A minibinder against a LytTR DNA-binding domain, change by change

Near the C-terminal end of this target, a phenylalanine sits between two tyrosines, with one more phenylalanine just beyond. A run of aromatic rings like this gives a small protein something broad and greasy to lean on. The target is a LytTR family transcriptional regulator DNA-binding domain-containing protein from Phocaeicola plebeius; LytTR domains are DNA-binding modules of bacterial gene regulators. The binder is a minibinder of 94 residues.

Target sequence: MGNLRVLHSNHIGYFKYISTKKSWEIALTDGSFVRLKGNLRAKNLCAYNDRFIQIHQSYIINIQYLCMIQNNHCIMYPPFHHIYELCISQKYKRELTAYFYQF

Starting binder sequence: MTIPFIPPDSPQGKAWIEFARRLSKEERRRLAKALYEALRDVFPPDSPVFKASEENLDSDEHSIYYLAILLRAWAAKNGLVLDEDDEPVILPVD

Structure prediction before any mutation:
Amino acid sequence: MGNLRVLHSNHIGYFKYISTKKSWEIALTDGSFVRLKGNLRAKNLCAYNDRFIQIHQSYIINIQYLCMIQNNHCIMYPPFHHIYELCISQKYKRELTAYFYQF
Amino acid sequence: MTIPFIPPDSPQGKAWIEFARRLSKEERRRLAKALYEALRDVFPPDSPVFKASEENLDSDEHSIYYLAILLRAWAAKNGLVLDEDDEPVILPVD
Repeated sequence: MGNLRVLHSNHIGYFKYISTKKSWEIALTDGSFVRLKGNLRAKNLCAYNDRFIQIHQSYIINIQYLCMIQNNHCIMYPPFHHIYELCISQKYKRELTAYFYQF
Repeated sequence: MTIPFIPPDSPQGKAWIEFARRLSKEERRRLAKALYEALRDVFPPDSPVFKASEENLDSDEHSIYYLAILLRAWAAKNGLVLDEDDEPVILPVD
């Protein structure tokens, strides 16, 4: 089982898959990162909270921090406003645009 | 393509939209201009956030949503807690 950690969902900005470590890493609002146990799958992470949406094979975002989308890239609210790597791949684009359809 | 994101069922997002809706178009224009200055350390000067807001200031409906986005960014910059769902998540860590 390993160690467990309790996090507040409001403190999670995004998840990034680190291929060299074969694991996901969480970016927190305080600027720190939490490395998750290996073999966790994106669908397990998204199941923790409805706001965790996969946008790319390597990225899951917390949509409460999503400000705007430009050219398939996410622009985020502070404190994640300096992150420019959050791109939306074609595989996941349909799910995200369906979410915008509600507006 | 530049699209504002307004999450459904967000109490804080809805509150900022309702605040912006109560303002006149003139008041929204003045507030947006002030927010561009207040947010210059958050977004680059050529940010699509500022550009999209400015391009939509004459729209009765769109100016409301872009102003709400600017207000949320300003609130977040100043450390105001977002009132979204704050359920704990329990995660196995390395």

The central phenylalanine is the target's Phe100, flanked by Tyr99 and Tyr101, with Phe103 beyond. The binder met this tail with its N-terminal segment, which also ran beside the target strand holding Met68 and Ile69. Its helices 3 and 4 covered Met68, Gln70, Ile75 and Tyr77, and its C-terminal strand paired with the target backbone at Arg5, Leu7 and Lys37. Every structure and every binding effect described here was computed, and none was measured.

The first round tried P48D/A76E/I90A. Binding affinity following these changes was predicted to turn out lower than that of the starting design. Pro48, in helix 3, had packed against the target's Gln70 and Ile75, whereas Asp48 came only loosely near Met68. Ile90, in strand 2, had packed on Leu4 and formed a backbone hydrogen bond to Tyr48; Ala90 kept neither. Glu76, in helix 4, still touched Pro78, as Ala76 had. The lost nonpolar contact at 48 and 90 probably hurt, though the three changes were not separated. The starting design stayed the best so far.

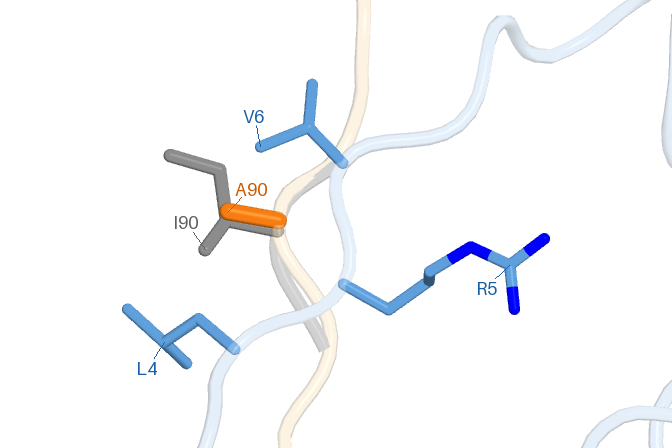
I90A close-up, with the old side chain gray, the new one orange, and the target's Leu4, Arg5 and Val6 blue. Here and below, any dashes link polar atoms that lie close in one sampled model; some don't hold up in repeat predictions, and the text doesn't count them.

The next round was P4K/P7K/K77L. In the event of these changes, affinity for the target would probably decrease, and by a large margin, relative to the best design so far. The contacts did not make this obvious. Lys4 paired with the backbone of Ile69 and packed on Phe100; the side chain of Lys7 hydrogen-bonded to the backbone of Ala98, and its backbone paired with Tyr99; Leu77, in helix 4, packed on Pro78. Meanwhile Ile3 lost its own backbone pairing with Ile69, Thr2 lost Met68, and Met1 lost a hydrogen bond to Asn71. The N-terminal segment seems to have shifted, but that alone does not explain so large a drop. The changes were dropped.

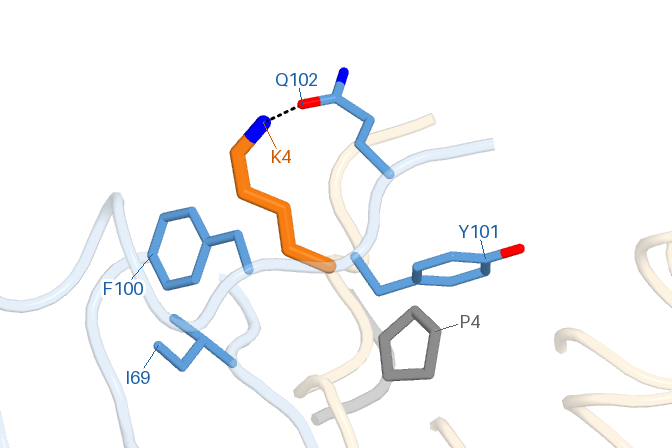
P4K close-up, with the old binder laid onto the new pose and the target's Ile69, Phe100, Tyr101 and Gln102 shown.

I69M came alone. In terms of binding the target, it presumably made the binder inferior to the best design so far. Ile69, in helix 4, had sat near Cys67, Met68 and Tyr77 without much contact, and Met69 packed against all three. Yet Phe5 lost Phe100, Val49 lost Met68, and Met1 lost a hydrogen bond to Asn71. The longer side chain may have gained its contacts at its neighbours' expense. Ile69 was kept.

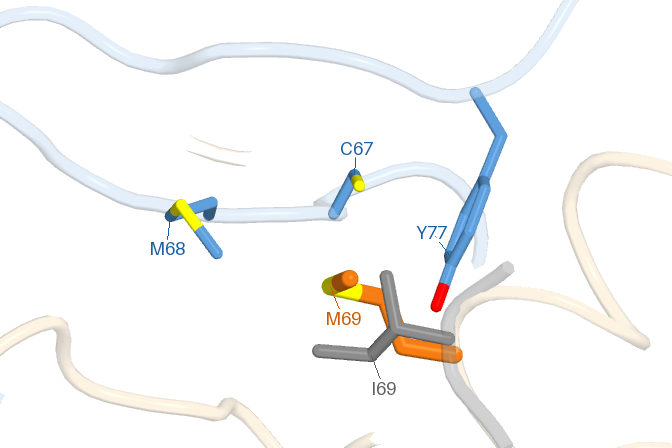
I69M close-up, with the target's Cys67, Met68 and Tyr77.

Then came F43N, also alone. Bottom line: much poorer predicted binding than the best design so far. Phe43, in the loop after helix 2, had packed on the target's Ile75. With Asn43 the model could not settle on a trustworthy placement, so there were no new contacts to read. A small polar side chain is a poor substitute for an aromatic ring against isoleucine, which is the likely reason. Phe43 stayed.

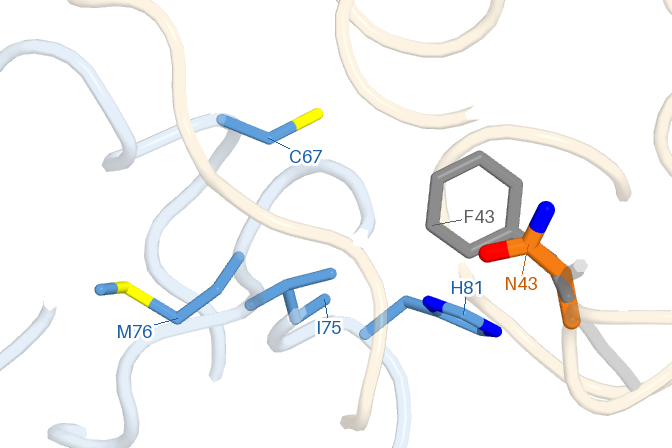
F43N close-up, with the variant laid onto the earlier design's pose and the target's Cys67, Ile75, Met76 and His81 shown.

It was through F5L/V49I/Y66F that the binder was modified next, and its predicted affinity for the target fell far below that of the best design so far. Phe5, in the N-terminal loop, had packed on Ile63, Leu66, Tyr99 and Phe100 and paired with the backbone of Cys67. Leu5 was left with only loose proximity to the tail. Ile49, in helix 3, lost the firm packing Val49 had on Met68 and Ile75, while Phe66, in helix 4, still packed on Met68. Ile3 also lost its pairing with Ile69. The N-terminal segment apparently loosened as a whole, and no single change can be blamed. All three were discarded.

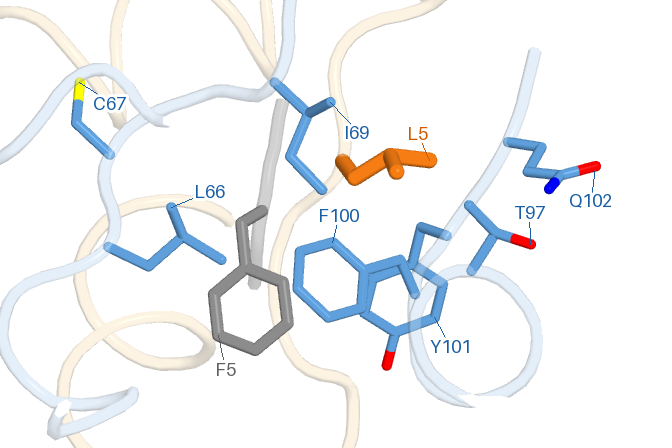
F5L close-up, with the target's Leu66, Cys67, Ile69, Thr97, Phe100, Tyr101 and Gln102.

Consider R72N. Relative to the best design so far, the predicted affinity of this binder was greatly lowered. The side chain of Arg72, in helix 4, had hydrogen-bonded to the backbone of the target's Gln64 while also packing on Tyr77. Asn72 still packed on Tyr77 but lost the hydrogen bond, probably because it is much shorter. Ile3 also lost Phe100, and Phe5 lost Tyr99. Arg72 was retained.

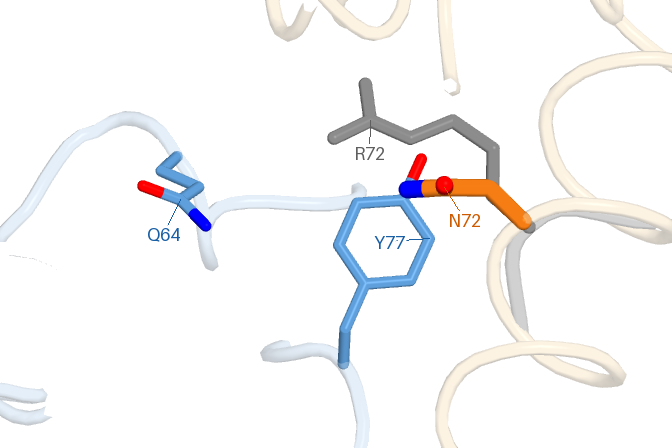
R72N close-up, with the target's Gln64 and Tyr77.

The following round combined F5Q/P48A/D85W. Binding affinity following these changes was predicted to be about the same as that of the best design so far. Gln5 gave up Phe5's contacts and its pairing with Cys67, and packed only on Tyr101. Ala48 kept Gln70 but lost Ile75. Trp85, in the loop before strand 2, made backbone hydrogen bonds to Ser9 and Arg51 and packed on Arg51, where Asp85 had merely been close by. Gains near residue 85 may have offset losses near residue 5, but the round cannot show it. The changes were not carried forward.

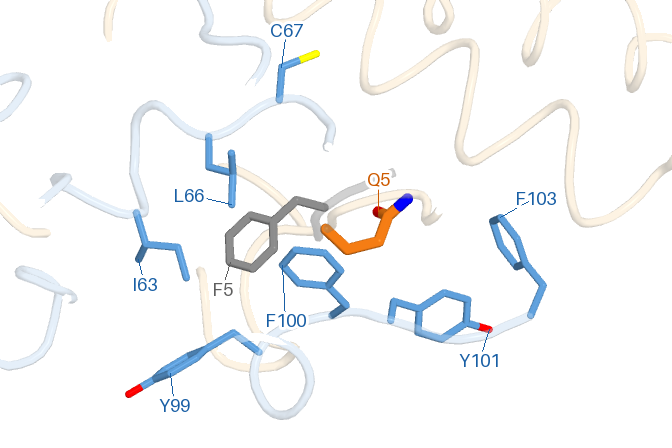
F5Q close-up, with the target's Ile63, Leu66, Cys67, Tyr99, Phe100, Tyr101 and Phe103.

T2V was tested by itself. In the event of this change, affinity for the target would probably increase over the best design so far. Thr2, in strand 1, had packed on Met68; Val2 packed on both Met68 and Gln70. The two side chains are similar in size, but valine replaces a hydroxyl with a methyl, which plausibly suits Met68 better. T2V was carried forward, and the design containing it became the best so far.

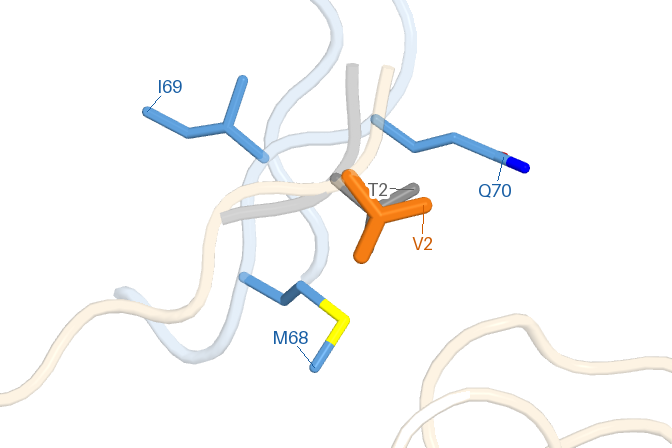
T2V close-up, with the target's Met68, Ile69 and Gln70.

On that background came P8K/F43Y/P92V. In terms of binding the target, these changes presumably made the binder on par with the best design so far. The side chain of Lys8 hydrogen-bonded to the backbone of Ala98 and packed on Tyr99 and Phe100. Tyr43 kept Ile75, added His81, and made a side-chain hydrogen bond to the backbone of Met76. Val92, in strand 2, kept its backbone pairing with Lys37 but exchanged Leu40 for Gly2. Elsewhere, Val49 lost Ile75 and Ile90 lost Leu4. Those losses may have cancelled the gains. None of the changes was kept.

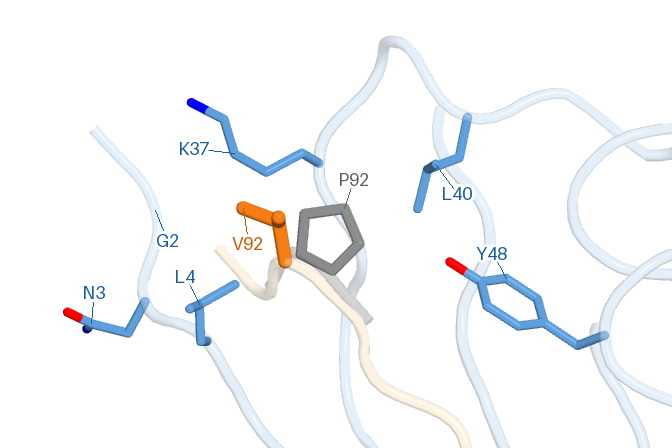
P92V close-up, with the target's Gly2, Asn3, Leu4, Lys37, Leu40 and Tyr48.

The next round rebuilt part of the N-terminal loop with I6L/P7L/P8K. Bottom line: improved predicted binding over the best design so far. Ile6 and the two prolines had barely engaged the target. Leu6 now paired with the backbone of Tyr101 and packed on Tyr101 and Phe103; Leu7 packed on Ile63, Gln64, Tyr99 and Phe100; Lys8 paired with the backbone of Tyr99 and packed on all three residues from Tyr99 to Tyr101. The greasy leucines probably suited the aromatic tail, though the changes were made together and cannot be ranked. All three were carried forward alongside T2V.

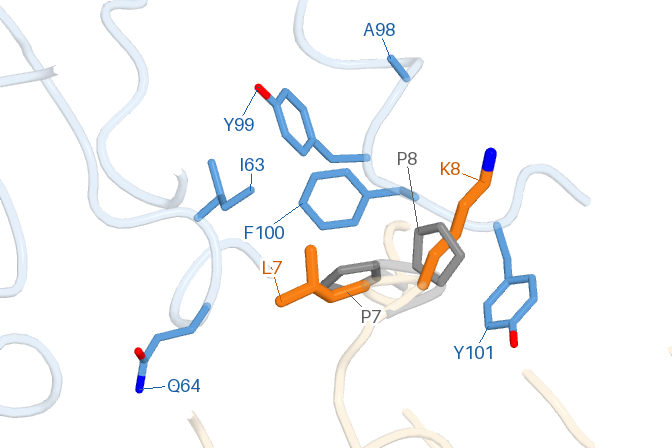
P7L and P8K close-up, with the target's Ile63, Gln64, Ala98, Tyr99, Phe100 and Tyr101.

It was through A52W/V89Y/D94Y that the binder was modified next, and its predicted affinity for the target fell below that of the best design so far. Trp52, in helix 3, held no steady contact, where Ala52 had been near Met68. Tyr89, in strand 2, actually gained: it kept its pairing with Leu7, reached Ile12, and hydrogen-bonded to Asn49 and the backbone of Tyr48. Tyr94, at the C-terminus, packed on Arg35, Leu36 and Lys37 but lost Asp94's salt bridge with Arg35. Losing that charge pair is a reasonable suspect, not a proven one. The changes were rejected.

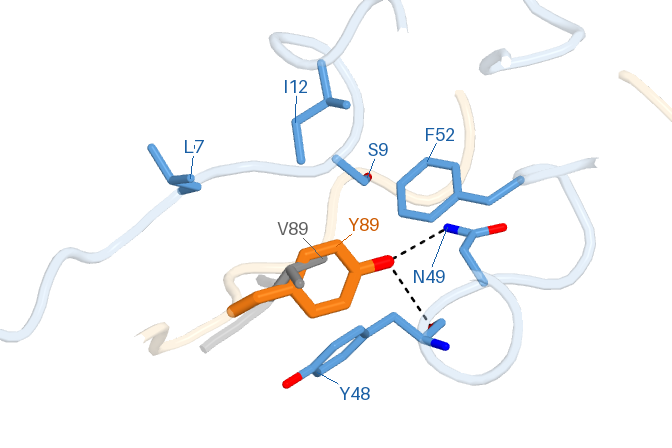
V89Y close-up, with the target's Leu7, Ser9, Ile12, Tyr48, Asn49 and Phe52.

Consider P4L/D41G/P92G. Relative to the best design so far, the predicted affinity of this binder was lowered. Leu4 packed on Met68 and Phe103 just as Pro4 had, and residue 41, in helix 2, stayed only loosely near His81 and His82. Gly92 kept the backbone pairing with Lys37 but lost Pro92's packing on Lys37 and Leu40, as expected of a residue with no side chain. Phe5 also lost its pairing with Cys67. The best design was left as it was.

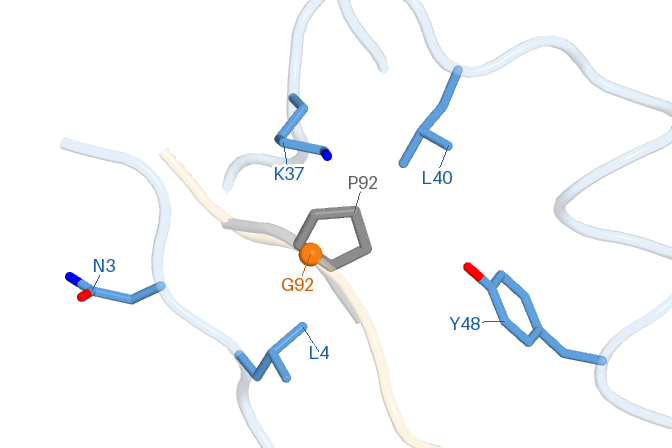
P92G close-up, with the target's Asn3, Leu4, Lys37, Leu40 and Tyr48.

Position 92 changed again in K8M/D85E/P92A. Binding affinity following these changes was predicted to be about the same as that of the best design so far. Met8 kept only Tyr101 and lost the pairing with Tyr99. Glu85 lost Asp85's backbone hydrogen bond to Arg51. Ala92 kept its pairing with Lys37 and some packing there, but not Leu40. Phe5 regained Ile63 and Tyr99 while losing Met68 and Ile69, so this may have been a trade of contacts. The changes were set aside.

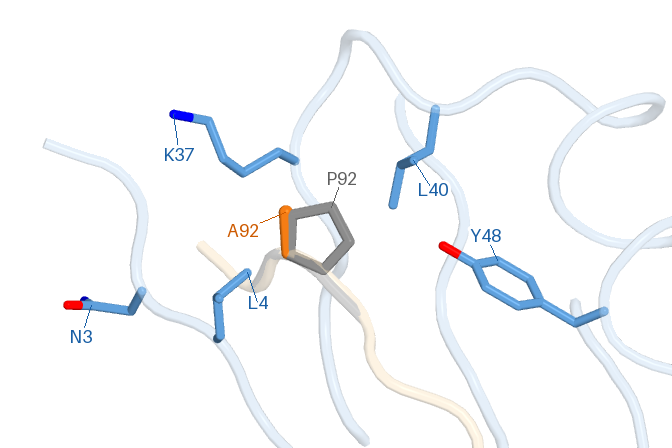
P92A close-up, with the target's Asn3, Leu4, Lys37, Leu40 and Tyr48.

Helix 4 was the main site of Y65A/Y66V/V81P. In the event of these changes, affinity for the target would probably decrease relative to the best design so far. Ala65 still touched Phe103, as Tyr65 had, and residue 81 stayed loosely near Asn10. Tyr66, however, had packed on Met68 and Phe103, and Val66 held no steady contact, perhaps because it is too small to span that gap. Met1 also lost its backbone hydrogen bonds with Asn71. The tyrosines and Val81 stayed.

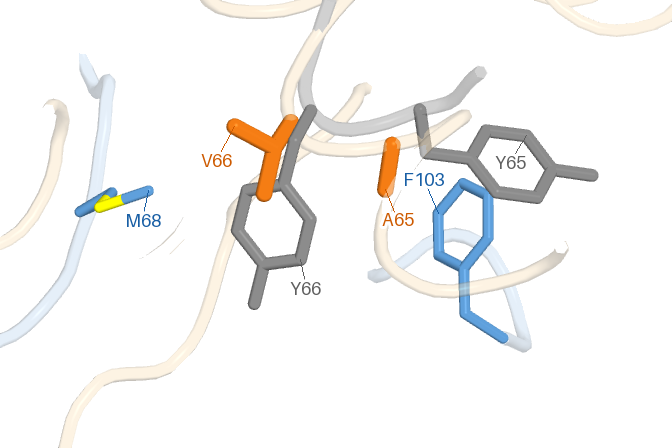
Y65A and Y66V close-up, with the target's Met68 and Phe103.

D86S was a single change. In terms of binding the target, it presumably left the binder on par with the best design so far. Asp86, in the loop before strand 2, had hydrogen-bonded through its side chain to His8 and to the backbones of Ser9 and Asn10. Ser86 kept the two backbone contacts, added a hydrogen bond to the side chain of Asn10, and lost His8. A small polar side chain seems to be enough here. Asp86 was kept.

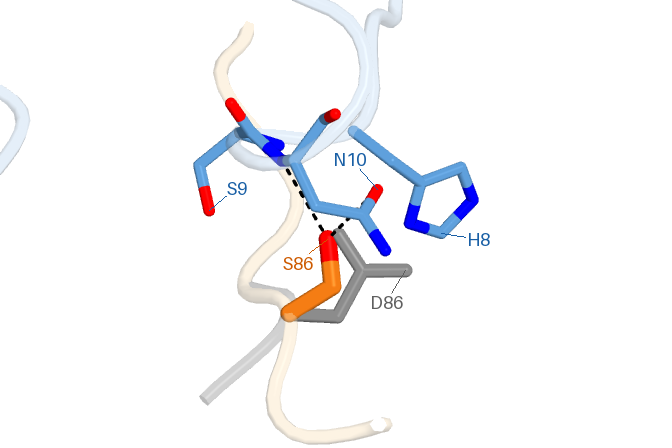
D86S close-up, with the target's His8, Ser9 and Asn10.

The next round was F5L/V42W/I69D. Bottom line: much poorer predicted binding than the best design so far. Leu5 still packed on Leu66, Met68 and Phe100 but lost Ile69 and the pairing with Cys67. Trp42, in helix 2, kept Pro78 and lost His81. Asp69 made a hydrogen bond to Tyr77, but it also put a negative charge beside Cys67 and Phe103, a plausible liability. Phe43 lost Ile75 as well. Nothing was carried forward.

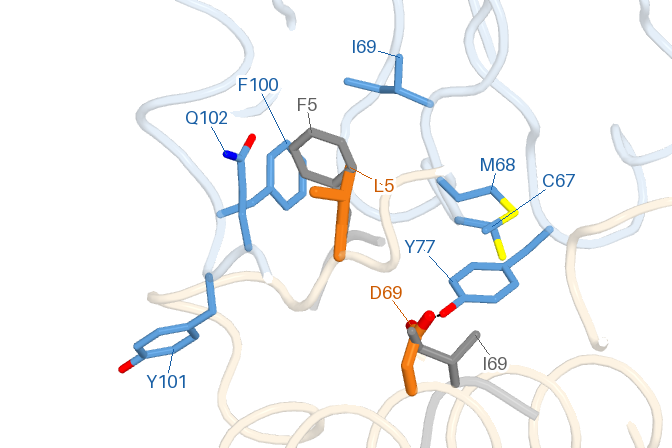
F5L and I69D close-up, with the target's Cys67, Met68, Ile69, Tyr77, Phe100, Tyr101 and Gln102.

It was through F5L/A76L/L82P that the binder was modified next, and its predicted affinity for the target rose above that of the best design so far. This time Leu5 kept all of Phe5's packing, on Leu66, Met68, Ile69 and Phe100, and the pairing with Cys67. Leu76 packed on Tyr77 as well as Pro78, the only one of the two that Ala76 had reached. Pro82, in the loop after helix 4, made a backbone hydrogen bond to Asn10 and packed on Asn10, Gln64 and Tyr65, where Leu82 had held nothing steadily. The added contact at 76 and 82 probably helped, but the shares are unknown. All three changes were carried forward.

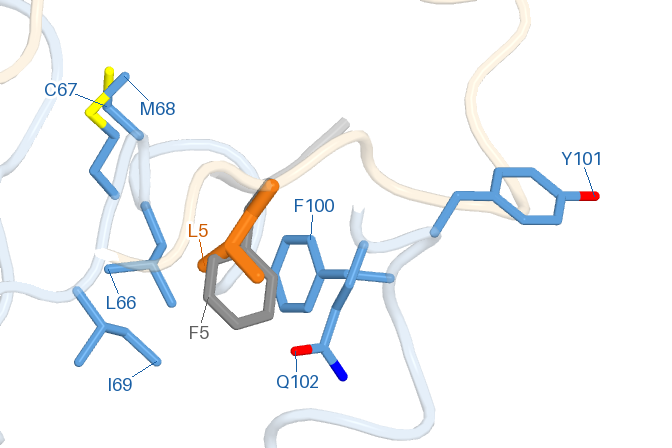
F5L close-up, with the target's Leu66, Cys67, Met68, Ile69, Phe100, Tyr101 and Gln102.

Consider V93T. Relative to the best design so far, the predicted affinity of this binder was neither raised nor lowered. Thr93, near the C-terminus, kept Val93's backbone pairing with Asn3 and its packing on Arg5 and Val34, losing only the packing on Asn3. The similar size of the two side chains fits that result. Asp85 also lost its contacts with Asn49 and Arg51, at no visible cost. Val93 was kept.

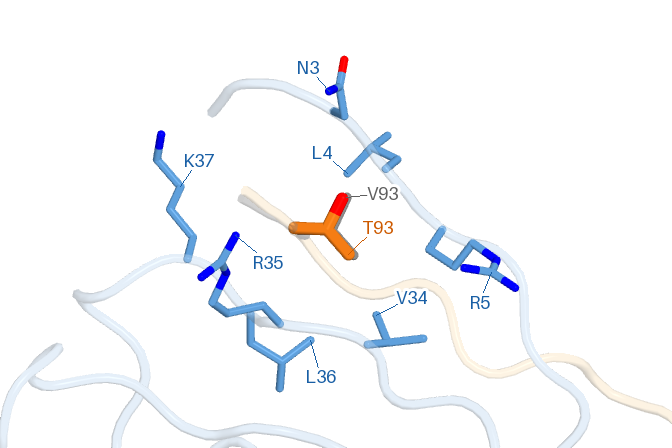
V93T close-up, with the target's Asn3, Leu4, Arg5, Val34, Arg35, Leu36 and Lys37.

The overall best was therefore the design carrying T2V, I6L/P7L/P8K and F5L/A76L/L82P, predicted to bind far better than the starting design.

Final binder sequence: MVIPLLLKDSPQGKAWIEFARRLSKEERRRLAKALYEALRDVFPPDSPVFKASEENLDSDEHSIYYLAILLRAWALKNGLVPDEDDEPVILPVD

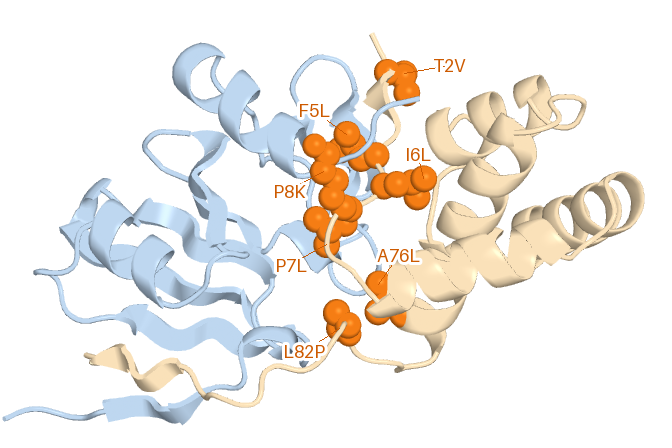
The whole final complex, with the target pale blue, the binder pale orange, and the side chains that differ from the start shown as orange spheres.

What does this target want from a binder? The predictions favor a greasy N-terminal segment. Valine at 2 is the clearest case, since it was tested alone. Leucines at 6 and 7 came in with Lys8 as a successful set, so their separate worth is unknown, and Lys8 itself may be replaceable. Leucine at 5 appeared in two much weaker combinations and one stronger one, so it appears to work only when the surrounding segment keeps its hold on Cys67 and Phe100.

On the helices, the predictions favor an aromatic residue at 43 against Ile75, arginine at 72 for the backbone of Gln64, and isoleucine at 69, where methionine alone was worse. Tyrosine at 66 looks worth keeping, and a nonpolar residue looks better than an acidic one at 48 and 76, but those hints come from combined changes.

Along the C-terminal strand, backbone pairing does much of the work. Isoleucine at 90, some side chain at 92 and aspartate at 94 facing Arg35 all look sensible, again with the doubt that comes from mixed rounds. Positions 86 and 93 were more forgiving: serine matched aspartate at the first, and threonine matched valine at the second.

The things to avoid are a small polar residue at 43, a shortened side chain at 72 and, more tentatively, a charge at 69 or glycine at 92. Extra contacts alone are no guarantee, since several variants gained them and were still predicted to bind less well.